# Side-chain swaps in a minibinder against TRM112

The target was multifunctional methyltransferase subunit TRM112-like protein.

Target sequence: MKLLTHNLLSSHVRGVGSRGFPLRLQATEVRICPVEFNPNFVARMIPKVEWSAFLEAADNLRLIQVPKGPVEGYEENEEFLRTMHHLLLEVEVIEGTLQCPESGRMFPISRGIPNMLLSEEETES

Starting minibinder: SSYVFRNLMELFKMAKGMKSASEGRLYYRPILEAAAVANLSKKERDEVERRLRLLEKEIKRRFPNQ

Co-folded model of the target and the binder:
């Protein structure tokens, strides 16, 4: 699972809202899987990143030199874009867990694939 | 709709501006992965799958060497 995917999934617990978000990411196996750098894609993703979820996940994986948010002029800052490319797209959790921080519900990550078994009661009406 | 579904719809909008097959795949993969594991409704899942098929066709149509 990529950190970009974690960021997208961290908002699916609608009924528990901000208290159940972000999902707590833990890993027992992480790999660096190279991805071709695309500065246009990364720059366009920066405004969409939920930074608190990203920073908590990066901290749980013990990643270092993690940007705390977008810098001014980031769209033209190659160093920033390459760093975010690496963190969002090249870090992969192969084995680990996702945990709802409010309910404590656990979802396994196995062979890089999270398994999220949600019931119908988590769908608002 | 769920937050996950809304996030995926925004990625589909952004993907319309793709300038290469590799950029298109950078949108396609996280959408596919998130949709495979998220607890989406049947309607939401059907819409995501439909848009994924259209995105894949558009990548091949616009960038046929990939």
């Amino acid at each position: 699972m990529k950190l970009l995917t974690h960021n997208l999934l961290s908002s699916h617990v609608r009924g528990v809202g901000s208290r159940g978000f972000p999902l707590r990411l833990q890993a027992t196996e992480v790999r660096i899987c190279p991805v071709e750098f695309n500065p246009n894609f990364v720059a366009r993703m920066i405004p969409k990143v939920e930074w608190s979820a990203f920073l908590e996940a990066a901290d749980n994986l013990r990643l270092i030199q993690v940007p705390k948010g977008p810098v001014e002029g980031y769209e033209e800052n190659e160093e920033f874009l390459r760093t975010m490319h690496h963190l969002l797209l090249e870090v992969e959790v192969i084995e680990g867990t996702l945990q709802c921080p409010e309910s404590g519900r656990m979802f396994p990550i196995s062979r890089g694939i999270p398994n999220m078994l949600l019931s119908e009661e988590e769908t608002e009406s | 709709s769920s937050y996950v579904f809304r996030n995926l719809m925004e990625l589909f909008k952004m993907a319309k501006g793709m300038k290469s097959a590799s950029e298109g795949r950078l949108y396609y993969r996280p959408i596919l992965e998130a949709a495979a594991v998220a607890n989406l409704s049947k309607k939401e899942r059907d819409e995501v799958e439909r848009r994924l098929r259209l995105l894949e066709k558009e990548i091949k149509r616009r960038f046929p060497n990939q």

All structures were predicted, and each swap's effect on binding was computed from them rather than measured.

## Helix 2 at the target's Phe41

The first step, Y27M, underperformed the starting design in silico by a wide margin. The binder's Tyr27, on helix 2, had rested against the target's Phe41, and with methionine there the complex could no longer be modelled reliably. Methionine is hydrophobic but flexible, so it may have been a poor substitute for a flat ring against another ring.

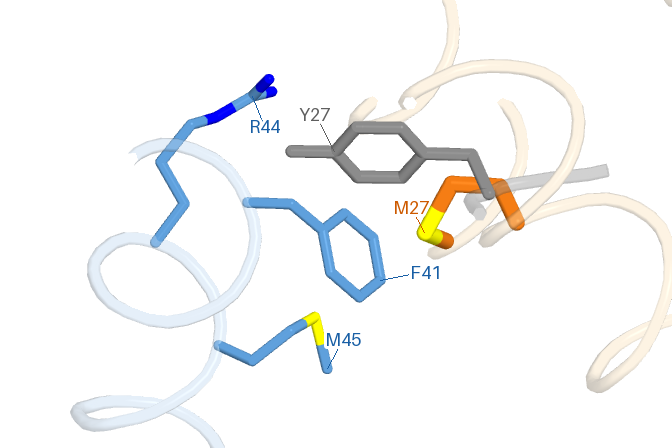
Y27M, with the old side chain in gray, the new one in orange, and the target's Phe41, Arg44 and Met45 in blue. The close-ups each come from a single predicted structure, whose polar contacts are dashed; only those that persist from model to model count as bonds in the text.

With Y27Q, the design was expected to be a much weaker binder than the parent, meaning the best design so far. Again no dependable binding arrangement emerged. Glutamine can form hydrogen bonds as tyrosine does, but it presumably lacked the broad nonpolar face needed to cover the target's Phe41.

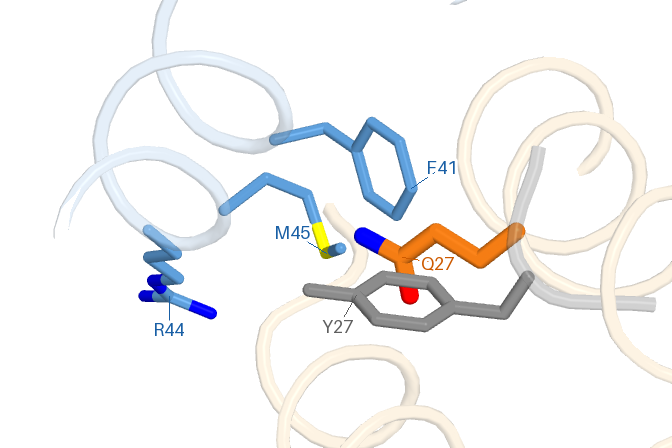
Y27Q beside the target's Phe41, Arg44 and Met45.

## Helix 1 along the target's Leu8 to His12

N7H, on helix 1, performed about as well as the parent in silico and was not kept. The binder's Asn7 had hydrogen-bonded to the target's Ser11 and Leu8 backbone, whereas histidine simply leaned on Ser11. Elsewhere, the binder's Met14 lost its backbone hydrogen bond to target Arg44, while helix 2 gained packing against target Asn40 and Met45. These changes may have cancelled out.

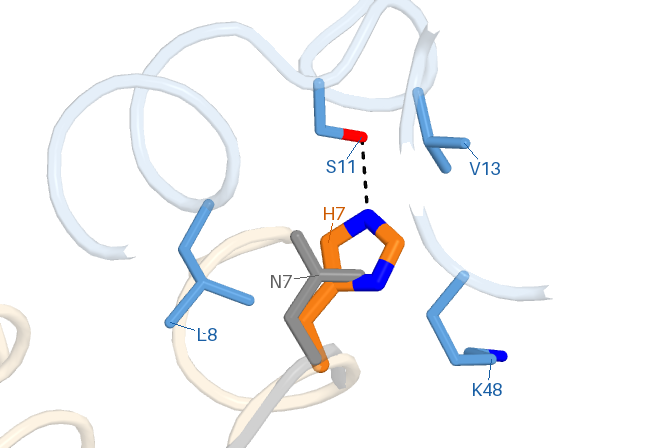
N7H with the target's Leu8, Ser11, Val13 and Lys48.

V4Y underperformed the parent in silico. Near the start of helix 1, the binder's Val4 had nestled against the target's Leu9 and His12, and tyrosine retained only the Leu9 contact. The backbone bond from binder Met14 to target Arg44 also disappeared. A long aromatic side chain probably fitted this spot less well than compact valine.

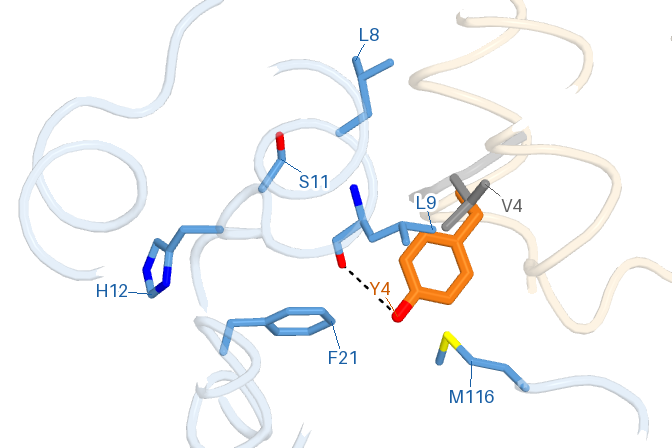
V4Y among the target's Leu9, His12, Phe21 and Met116.

Histidine at the same position, V4H, left predicted binding essentially unchanged, so valine stayed. The new ring only grazed the target's Leu8 and Leu9, and the changes elsewhere matched those seen with tyrosine. Since histidine gave up valine's packing at no clear cost, lost contacts alone did not explain the tyrosine result.

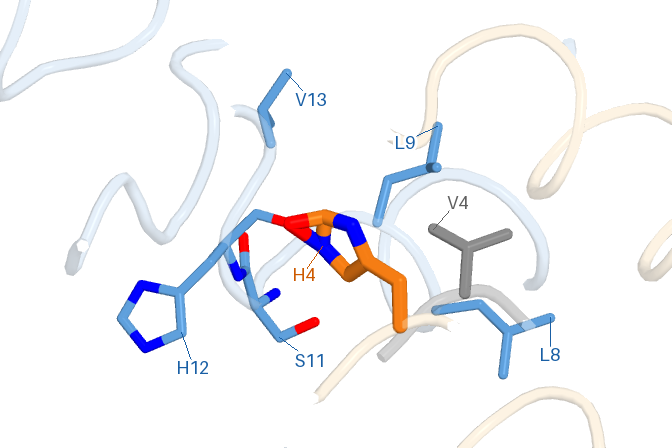
V4H near the target's Leu8, Leu9, Ser11 and His12.

## Around the target's Arg44

E23W was expected to make a far weaker binder. On helix 2, the binder's Glu23 had lain against the target's Asn38, hydrogen-bonded to Asn40 and formed a salt bridge with Arg44. The tryptophan variant could not be placed on the target with confidence. Removing the negative charge and adding a bulky ring likely both worked against it in this polar patch.

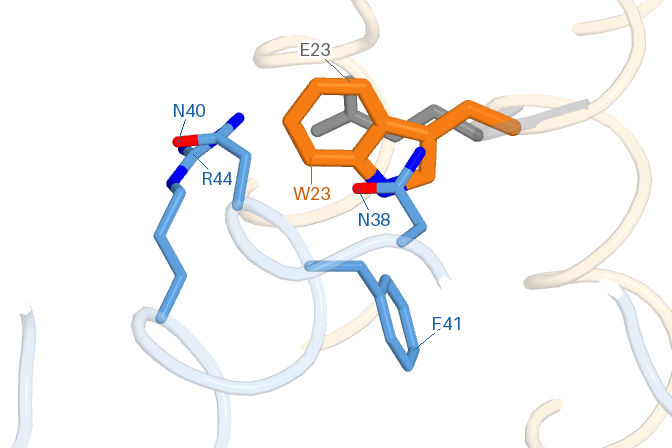
E23W laid onto the parent's pose, with the target's Asn38, Asn40, Phe41 and Arg44.

The next swap, M14W, heavily underperformed in silico. The binder's Met14, on helix 1, had packed against the target's Arg44 and Met45. Tryptophan preserved the backbone hydrogen bond to Arg44 and the Met45 contact, but traded packing on Arg44 for Lys48. That modest shift hardly accounted for so large a drop, though a rigid indole may have been unable to adapt to the surface as methionine did.

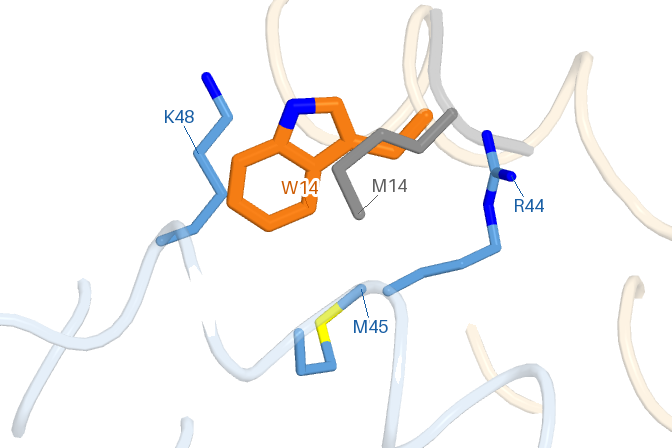
M14W with the target's Arg44, Met45 and Lys48.

## Helix 2 and the loop after it

N39H came out level with the parent in silico and was set aside. The binder's Asn39, in the loop after helix 2, had no consistent partner on the target, and histidine merely brushed the target's His12 and Met116. Such glancing contact was apparently too little to matter.

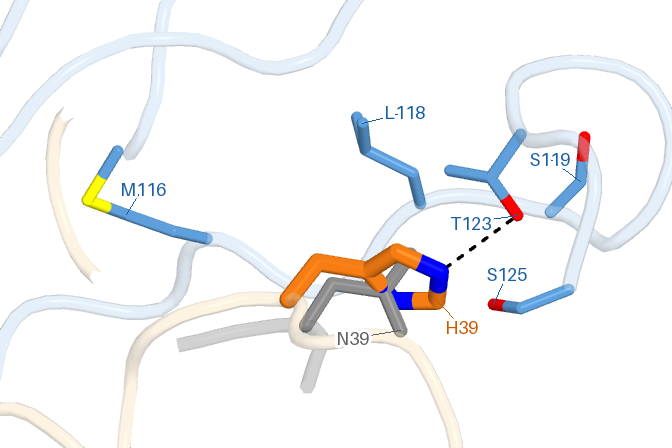
N39H near the target's Met116, Leu118 and Ser119.

Back on helix 2, Y27E gave a design expected to bind far more weakly. Glutamate put a charge where the binder's ring had met the target's Phe41, and the prediction produced no trustworthy complex. Hydrophobic, polar and acidic replacements had now all fared badly, which suggested that tyrosine's aromatic shape mattered.

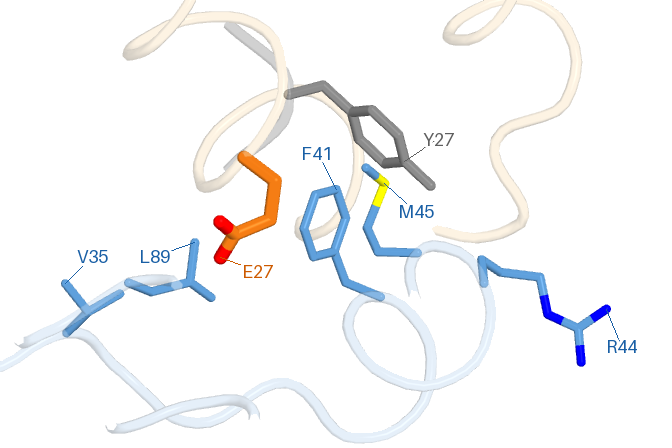
Y27E with the target's Val35, Phe41, Arg44, Met45 and Leu89.

## The N-terminal end of helix 1

V4T outperformed the starting design in silico and became the new parent. Threonine has nearly valine's shape, with a hydroxyl replacing a methyl group. Where valine had packed against the target's Leu9 and His12, Thr4 hydrogen-bonded to the backbone of target Leu8.

The neighbouring binder residue, Tyr3, also engaged, bonding to the backbone of the target's Asn7 and settling against its Leu8 and Leu9. A small polar side chain may have seated this end of the helix in a way that valine, tyrosine and histidine had not.

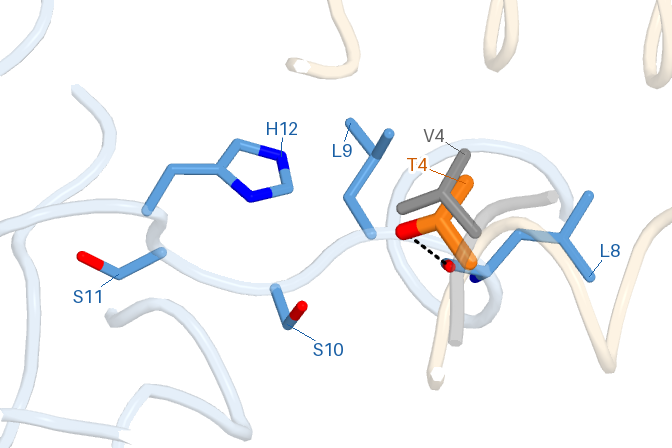
V4T alongside the target's Leu8, Leu9, Ser10, Ser11 and His12.

Adding N7K produced what was expected to be a stronger binder still, and it was carried forward. In the Thr4 parent, the binder's Asn7 had packed against and hydrogen-bonded to the target's Leu8 and Lys48. Lysine kept the Leu8 packing, bonded to the Lys48 backbone and formed a salt bridge with target Glu50. Its reach and positive charge probably supplied what asparagine could not, nor histidine in the earlier parent.

Farther away, binder Ser2 met target His12, and binder Asn39 engaged the target's Leu118 and Met116 backbone. The binder's Glu10 and Tyr27 gave up some packing, but its Arg29 no longer sat close to the like-charged target Lys2.

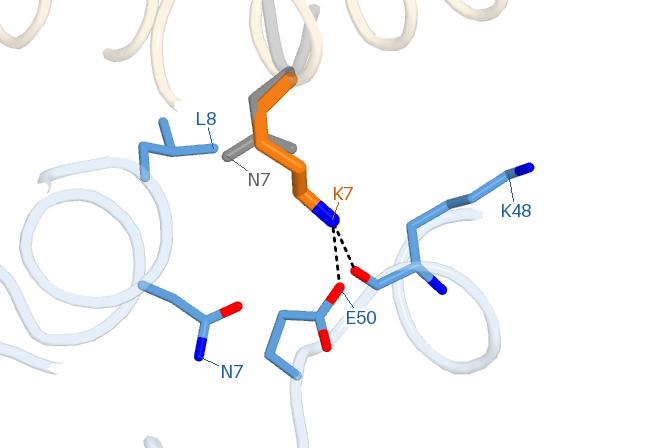
N7K with the target's Asn7, Leu8, Lys48 and Glu50.

## Facing the target's Leu4 and Arg44

P30T, in the middle of helix 2, outperformed the parent in silico and joined Thr4 and Lys7. Proline and threonine both lay against the target's Leu4, so the direct contact did not explain the gain. Proline lacks the backbone NH needed for regular helical hydrogen bonding, and replacing it may have let the helix sit more favorably.

Consistent with that idea, new hydrogen bonds linked binder Ser20 to target Asn38 and binder Tyr27 to target Arg44, while binder Glu33 formed a salt bridge with target Lys2. The binder's Asn39 lost its packing against target His12.

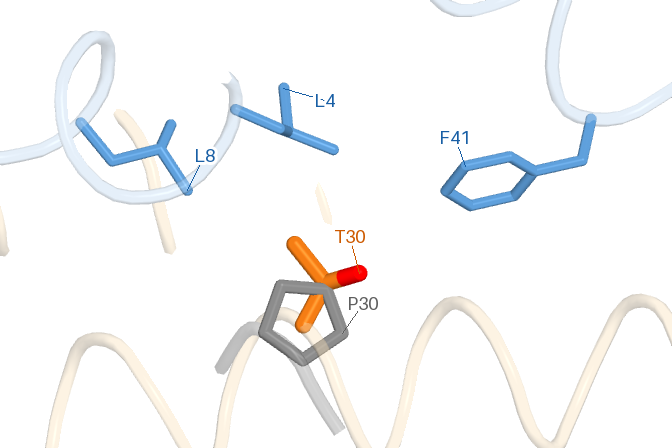
P30T beside the target's Leu4, Leu8 and Phe41.

G17Y made no appreciable difference in silico, and the parent kept its glycine. Both residues at this helix 1 position only skimmed the target's Arg44, and the variant lost the bond from binder Ser20 to target Asn38. The large ring seemed to find no useful surface to cover.

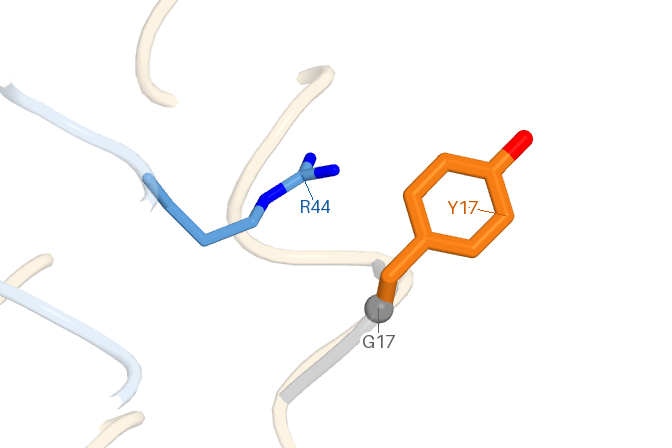
G17Y and the target's Arg44.

## Beside the target's Leu8 and Lys48

The A34V variant was expected to bind about as well as the parent and was not retained. On helix 2, the binder's Ala34 had touched the target's Leu8, and valine reached its Thr5 as well. However, the binder's Leu11 lost contact with target Leu8, so the extra bulk may have just redistributed the packing.

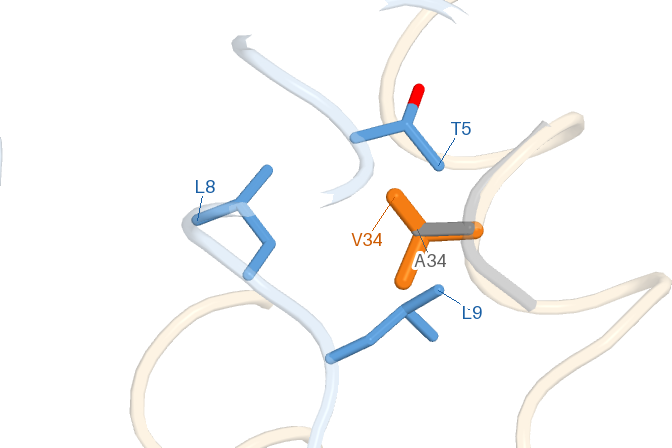
A34V with the target's Thr5, Leu8 and Leu9.

Shortening the binder's own Leu8 with L8V neither helped nor hurt in silico, and the parent stood. This helix 1 leucine had made only faint contact with the target's Leu8, and valine made no lasting contact at all. Binder Thr4 lost a hydrogen bond to the target's Ser10 backbone, with no evident penalty.

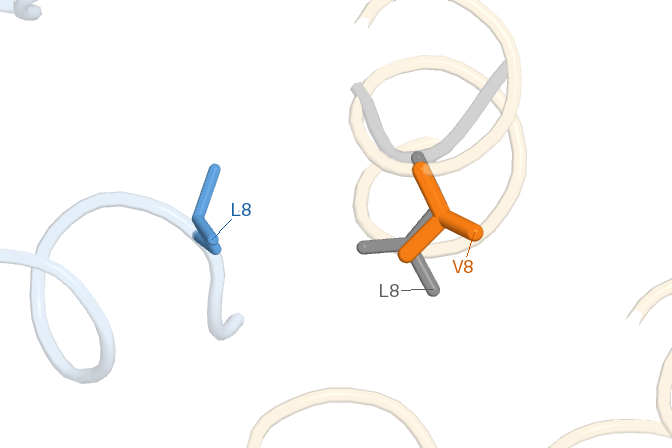
The binder's L8V swap and the target's Leu8.

E10V, also on helix 1, roughly matched the parent in silico and was left out. The binder's Glu10 had by now little contact with the target's Lys48, whereas valine packed against it. Among other small shifts, binder Lys7 lost its bond to the Lys48 backbone but gained packing against target Glu50, so the exchange was plausibly an even one.

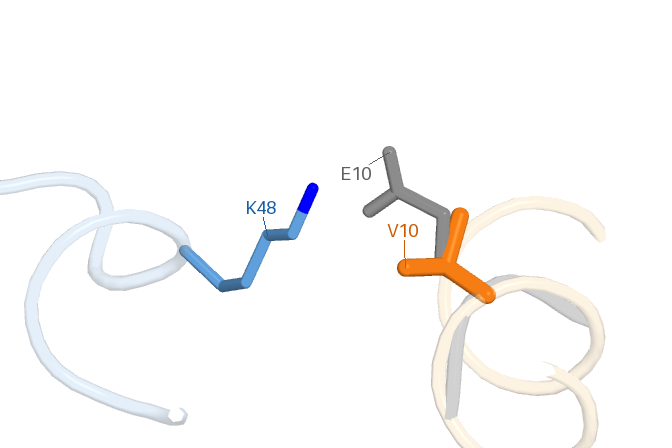
E10V next to the target's Lys48.

## The interface as a whole

The best design combined V4T, N7K and P30T, and it was expected to be a much stronger binder than the starting one.

Final sequence: SSYTFRKLMELFKMAKGMKSASEGRLYYRTILEAAAVANLSKKERDEVERRLRLLEKEIKRRFPNQ

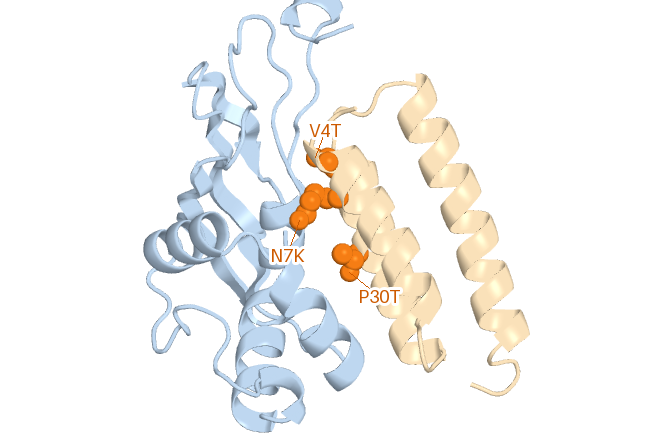
The final complex, with the target in pale blue, the binder in pale orange and the side chains that differ from the start as orange spheres.

The predictions favored a binder that held the target's Asn38 to Met45 region with an aromatic Tyr27 against Phe41, an acidic Glu23 paired with Arg44, and a flexible Met14 across Arg44 and Met45. Every swap tried at these binder positions carried a large predicted cost. The binder's Leu11, Leu26, Ala34 and Val37 supplied further nonpolar packing.

On helix 1, the models preferred a small hydroxyl-bearing residue at position 4 to bond with the target's backbone, with Tyr3 packed alongside, and a long, positively charged one at position 7 to reach target Glu50. On helix 2, they preferred threonine to proline at position 30. The swaps tried at binder positions 8, 10, 17, 34 and 39 made little difference. The choices to avoid, as modelled, were methionine, glutamine or glutamate at position 27, tryptophan at 14 or 23, and tyrosine at 4.